# Reading a Minibinder's Interface with a Bacterial Four-Helix Bundle

Our target is a bacterial four-helix bundle protein: MKDNIVKDKSKIFAIEVINLYKYLYDVKKEFVMSKQLLRSGTSIGANIAESECAISRKDFLLKIYISLKECAETKYWLELLYATKFINEKEFANTIKNCEELRRILSATTKTVRTNLNKKI

Our starting minibinder, 64 residues long, is the first baseline: QNSWVKFSKEELERIKAAGRQLVEQFFGSGAADSSQSDVSDEEYQEILAFLEEYVKADEAAEAQ

Predicted complex (target, then binder):
Amino acid sequence: MKDNIVKDKSKIFAIEVINLYKYLYDVKKEFVMSKQLLRSGTSIGANIAESECAISRKDFLLKIYISLKECAETKYWLELLYATKFINEKEFANTIKNCEELRRILSATTKTVRTNLNKKI
Amino acid sequence: QNSWVKFSKEELERIKAAGRQLVEQFFGSGAADSSQSDVSDEEYQEILAFLEEYVKADEAAEAQ
């Protein structure tokens, strides 16, 4: 049963971020940016999960909006970690693509909601 | 800024389908038409404006 593709993908991404955090912390001894990455990267899925509990269209879009902002912040930390050589090209490329995929799914979500709202009237 | 991630047409179609699925599941919950909200009308309009600019940026990037 495929009830929620983006929820599943965001959970998989959160696990990837946790593993990257562990590597940065335990191996690279990077203790500051890694914590920021952990927070923003896991918050994407957390807010998507909360959107299932939204009490209205406004509250649903609020959660999607927050998730999009967390995608942007996650991209920022990944770019800094790559630019400062704490992660290599393979680590960066895989993670940034998965982050961008989630961001685009959420962007498509907002477009679909806007189209549906316009049709209701 | 030039290290842009690219998606194939097939990936983009799957991305769009996933976005529609999330909306369909929410609208099926019954909450979609509720007038209850913690979000003020003013905050909601600002959220909508932000989201629209975000979507416009994606569409412009895809058009290149």

The site is mostly helical. The binder's first helix lies against target Ile105, Thr109 and Phe60, its connecting loop follows target Ile55 through Asp59, and its second helix crosses target Tyr65 toward Arg103 and Arg104. Every structure and outcome here is computed, and none is measured.

## Round 1: D41Q, D58G

We begin with D41Q and D58G, and predicted binding is reduced. Binder Asp41 pairs with target Lys58, while binder Asp58 pairs with target Arg103 and hydrogen-bonds to Ser107. The variant has no reliable placement, so lost charges and a helix loosened by glycine are only plausible causes.

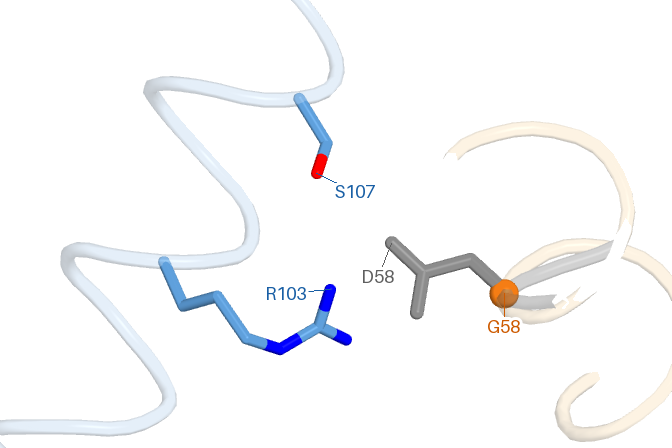
D58G beside target Arg103 and Ser107, with the old side chain gray, the new one orange and target residues blue. Throughout, dashed lines are the polar contacts of just the one model drawn; the text goes by what most predictions agree on, which may be fewer bonds.

## Round 2: F26L, S37N, Y44Q

With F26L, S37N and Y44Q, predicted binding is about unchanged. The binder shifts, though. Its Leu26 keeps target Arg57 and Phe60 but trades Ala54 and Ser56 for Leu61. Binder Asn37 loses the hydrogen bond to target Asp59, and binder Gln44 moves to target Leu117. The new contacts may offset the losses.

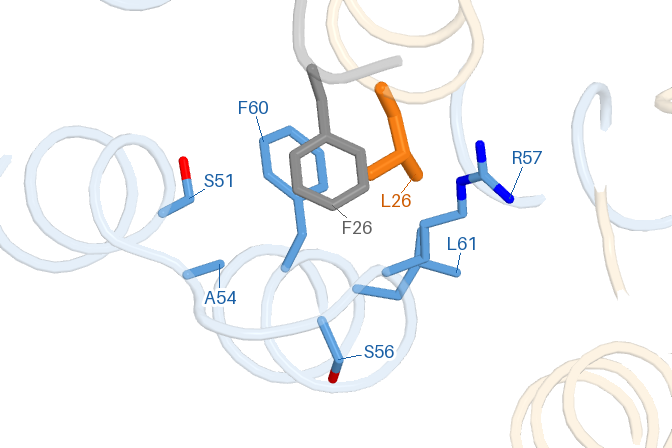
F26L among target Ala54, Arg57, Phe60 and Leu61.

## Round 3: Q25N, V39D

Next come Q25N and V39D, and computed binding stays about level. The binder's shorter Asn25 still hydrogen-bonds to the target's Asp3 backbone, but touches Lys2 instead of Asn4. Binder Asp39 gives up valine's contact with target Lys58 and Leu62, which seems dispensable here.

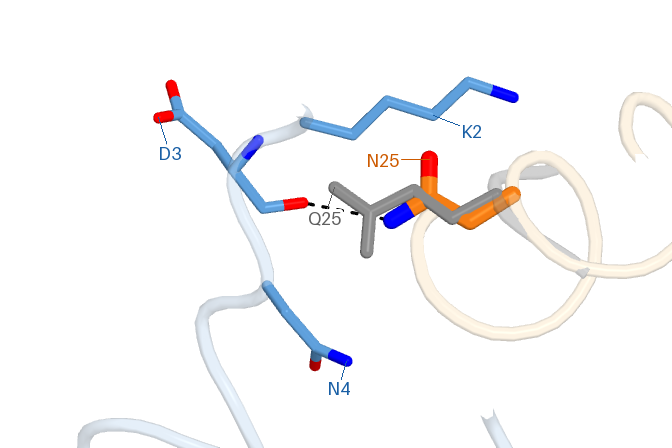
Q25N near target Lys2, Asp3 and Asn4.

## Round 4: F7V, E11Q, F26M

Together, F7V, E11Q and F26M are predicted to weaken binding. They remove binder rings lying against target Lys97 and Phe60, along with the charge that pairs binder Glu11 with that lysine. No dependable pose emerges, and we cannot apportion the blame.

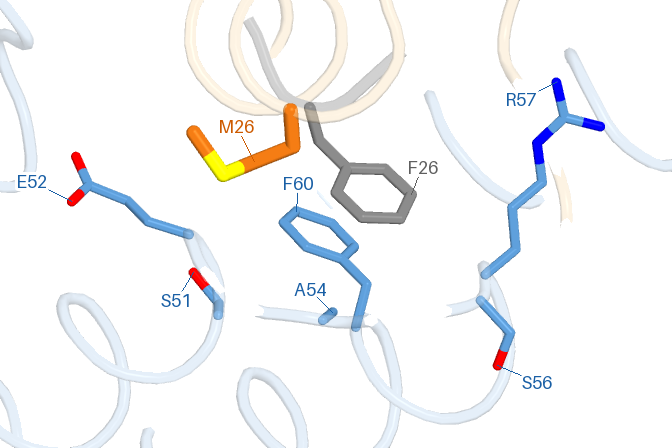
F26M beside target Ala54, Ser56, Arg57 and Phe60.

## Round 5: L22T, F26D, I47F

Under L22T, F26D and I47F, computed binding goes down sharply. In the baseline, binder Leu22 and Phe26 cover target Phe60, and binder Ile47 meets target Leu62 and Tyr65. The new arrangement is uncertain, but a charge in a greasy patch, or crowding by the added ring, could be costly.

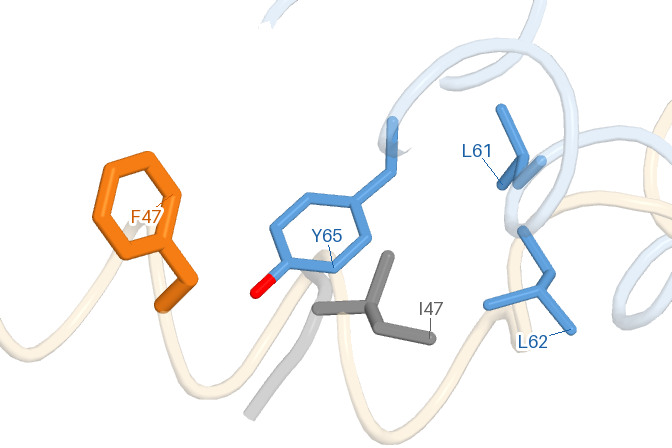
I47F laid onto the baseline's pose, near target Leu61, Leu62 and Tyr65.

## Round 6: Q25M, Q36D

Q25M and Q36D leave predicted binding essentially unchanged. Binder Met25 rests along target Lys2 through Asn4 without glutamine's hydrogen bonds, and binder Asp36 only grazes target Ile55 and Ser56. The lost bonds appear replaceable, perhaps helped by new contacts elsewhere.

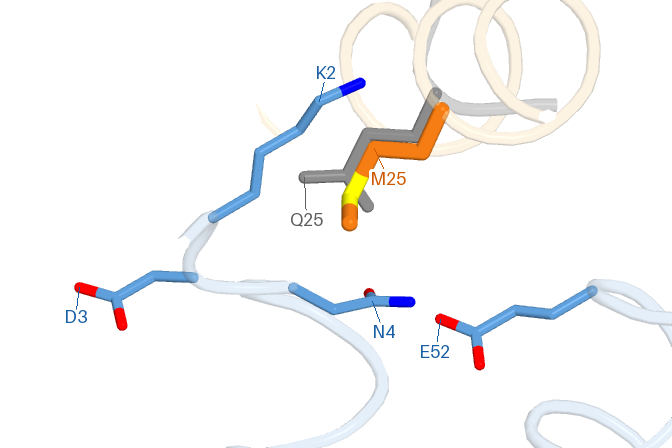
Q25M alongside target Lys2, Asp3 and Asn4.

## Round 7: F26Y, L48P

Now take F26Y with L48P: predicted binding is greatly reduced. Binder Leu48 only brushes target Leu61 and Arg114, but it sits within a helix, where proline disrupts backbone hydrogen bonding. Tyrosine's hydroxyl might also fit poorly near target Phe60. Without a trustworthy pose, both remain guesses.

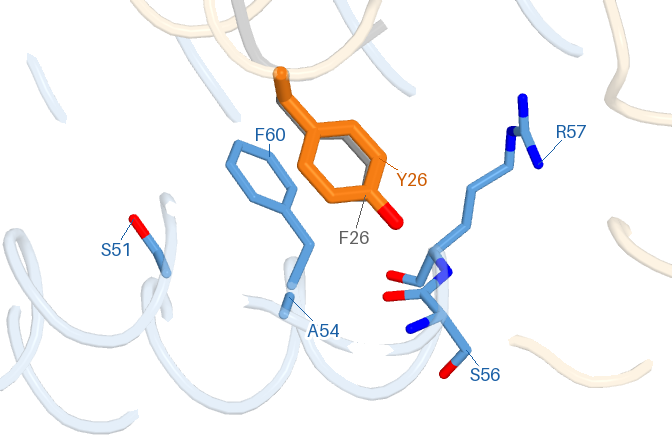
F26Y near target Ser51, Ala54, Arg57 and Phe60.

## Round 8: A18Y, D38M

After A18Y and D38M, computed binding holds roughly steady. Binder Tyr18 keeps target Ile5 and Ile105 and also reaches Lys9, so there seems to be room. Binder residue 38 bonds to target Asp59 through its backbone, which methionine supplies too.

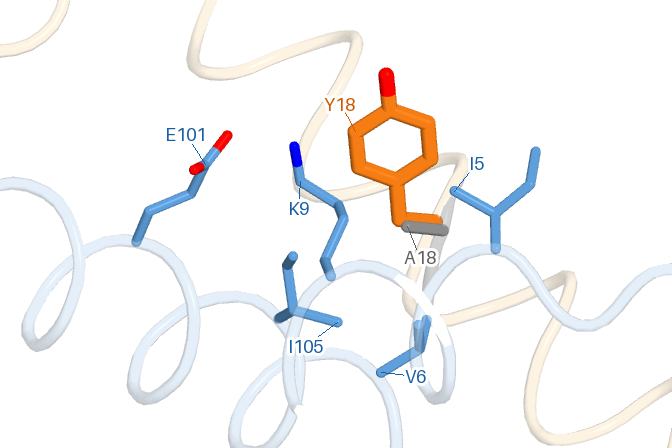
A18Y beside target Ile5, Lys9 and Ile105.

## Round 9: I15V, L22N

I15V and L22N make little difference to predicted binding. The binder's smaller Val15 loses target Glu101 but retains Arg104 and Ile105. Binder Asn22 leaves target Phe60 and hydrogen-bonds to Thr109, which may pay for putting a polar group here.

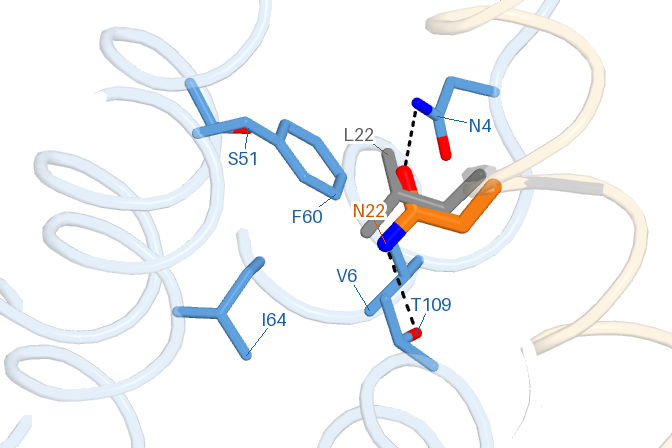
L22N among target Val6, Phe60 and Thr109.

## Round 10: F27V, L48V

With F27V and L48V, predicted binding is improved, and both enter the baseline. Binder Phe27 touches target Asn116, and binder Leu48 skims target Leu61 and Arg114, yet neither valine keeps a steady partner. Elsewhere, binder Val39 and Val55 gain target Asp59 and Thr110, respectively. These contacts don't clearly explain the result.

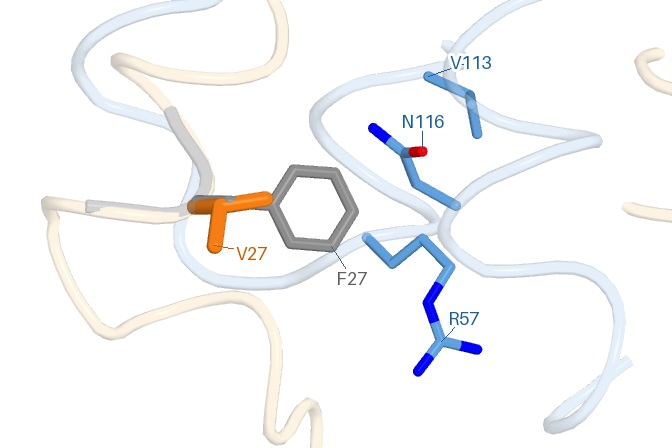
F27V near target Arg57, Val113 and Asn116.

## Round 11: F7Y, S37Y

The pair F7Y and S37Y is predicted to weaken binding severely. Binder Phe7 lies across target Lys97, Glu100, Glu101 and Arg104, while the binder's small Ser37 hydrogen-bonds to target Asp59. An added hydroxyl or a bulky loop residue could interfere, but the variant's position is too uncertain to tell.

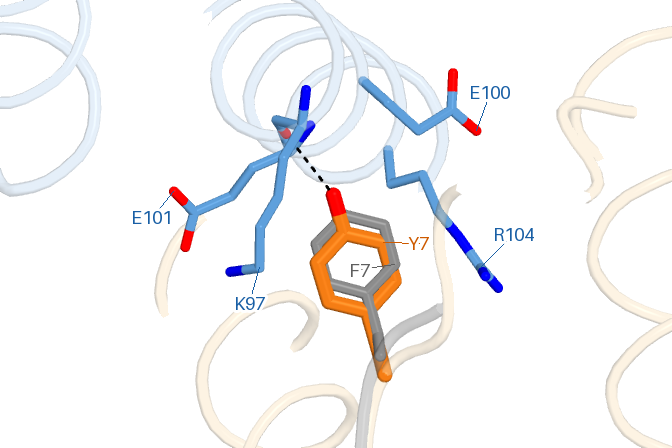
F7Y beside target Lys97, Glu100, Glu101 and Arg104.

## Round 12: V5S, Y54F, E59H

For V5S, Y54F and E59H, computed binding goes down. Binder Ser5 loses valine's packing against target Ile96, Lys97 and Glu100, and binder His59 loses the salt bridge to target Lys111. Binder Phe54 still meets target Leu68 and Arg103, making the other replacements likelier causes.

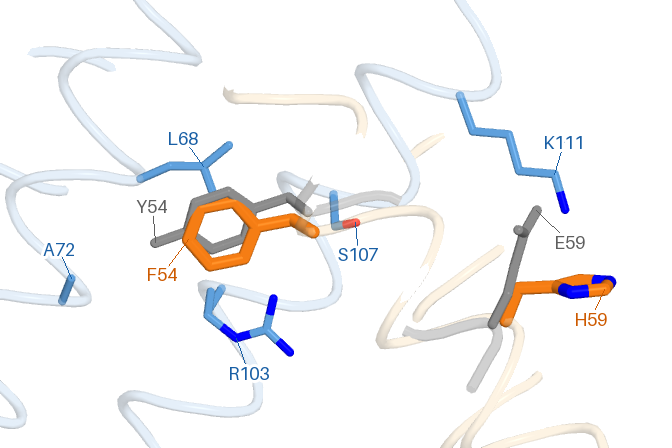
Y54F and E59H near target Leu68, Arg103 and Lys111.

## Round 13: F50D, E62D

F50D and E62D are predicted to strengthen binding, and we carry both forward. Binder Asp50 stays against target Tyr65 and adds a hydrogen bond that phenylalanine's ring cannot offer. Binder Glu62 only grazes target Lys111 in this baseline, whereas Asp62 forms a salt bridge with target Arg104, as binder Asp58 now does too. Either replacement could be responsible.

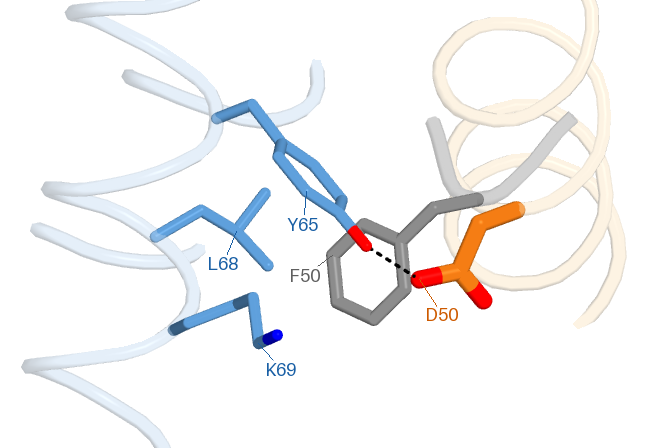
F50D beside target Tyr65, Leu68 and Lys69.

## Round 14: F7P, L22P, L51Y

With F7P, L22P and L51Y, computed binding drops steeply. The prolines remove binder Phe7's ring from beside target Lys97 and probably distort the helix facing target Phe60. Tyrosine may crowd binder Leu51's place among target Leu61, Tyr65 and Thr110. We have no reliable pose to check.

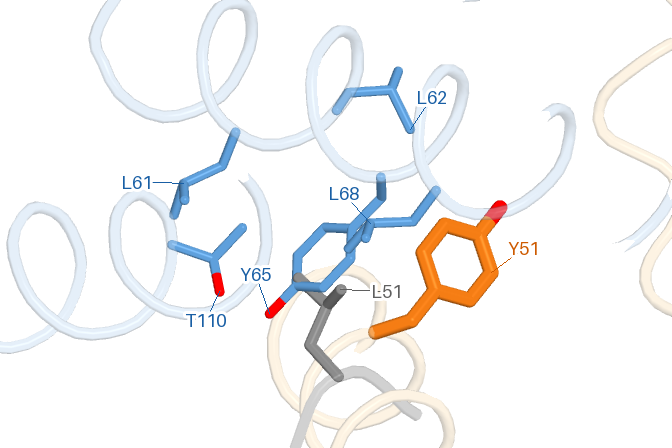
L51Y among target Leu61, Tyr65 and Thr110.

## Round 15: F7M, A18S, L22M

Given F7M, A18S and L22M, predicted binding is reduced. Binder Met7 keeps phenylalanine's partners, binder Ser18 loses target Ile5, and binder Met22 additionally reaches target Ile64 and Leu106. Extra reach need not help: flexible methionines may cost more to hold still, and polar serine may suit its greasy neighbors poorly.

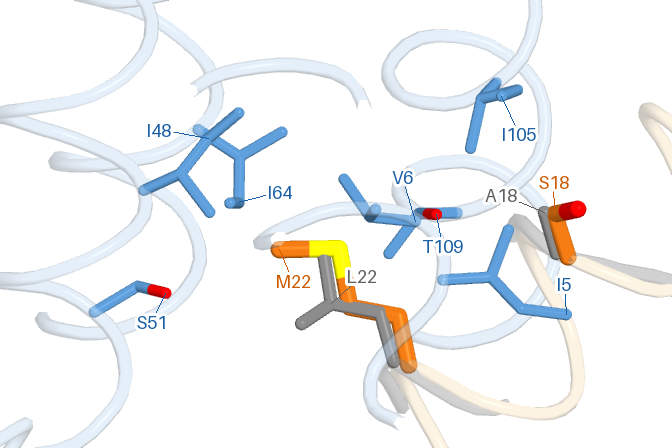
L22M and A18S near target Ile5, Ile64, Ile105 and Thr109.

## Round 16: S34D, Y44L, V48L

With S34D, Y44L and V48L, computed binding goes up, and all are kept. Binder Ser34 bonds to the target's Ile55 backbone, whereas Asp34 engages target Arg57 through both backbone and charge. Binder Leu44 keeps target Lys58 but releases Leu61, while the binder's restored Leu48 settles against target Leu61 and Arg114. Charge pairing and repacking may both contribute.

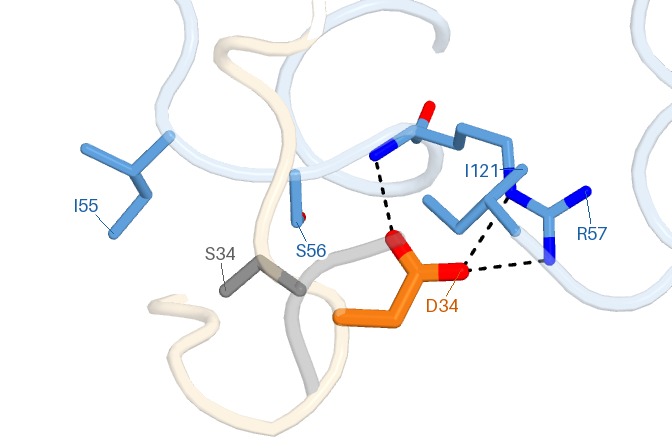
S34D beside target Ile55, Ser56, Arg57 and Ile121.

## What the target wants

The best design of the series is this one: QNSWVKFSKEELERIKAAGRQLVEQFVGSGAADDSQSDVSDEELQEILADLEEYVKADEAADAQ

It carries F27V, S34D, Y44L, F50D and E62D, and its predicted binding is greatly improved over the start, with a confidently modelled interface.

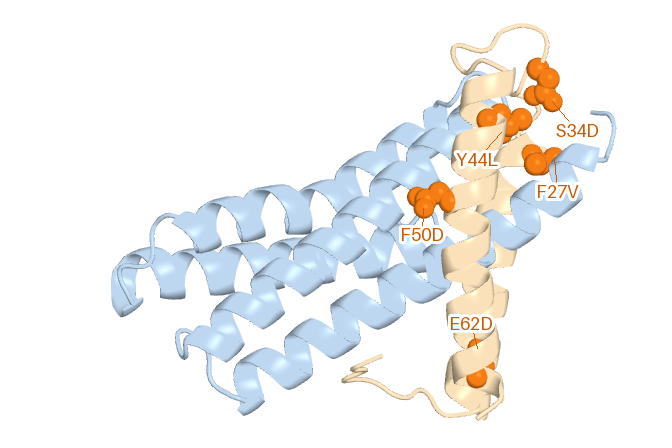
The final complex, with the target pale blue, the binder pale orange and side chains that differ from the start as orange spheres.

The predictions favor a hydrophobic framework: binder Val5 and Phe7 beside target Lys97, binder Leu22 and Phe26 against target Phe60, and binder Ile47, Leu48 and Leu51 around target Leu61. There is some latitude, since variants with binder Asn22 or Leu26 hold level, as do those altered at binder positions 18 and 25.

Around that framework, they favor acids facing basic residues. Binder Asp34 meets target Arg57, binder Asp41 meets target Lys58, and binder Asp58, Glu59 and Asp62 face the target's Arg103, Arg104 and Lys111 patch. Binder Asp50 engages target Tyr65 and Lys69.

They disfavor variants that remove the acids at binder positions 41, 58 or 59, put proline or glycine into helices, charge position 26, or add rings at 37, 47 or 51. Every variant replacing binder Phe7 also loses predicted binding. Because replacements always come in groups, we should treat each single-position lesson as an inference.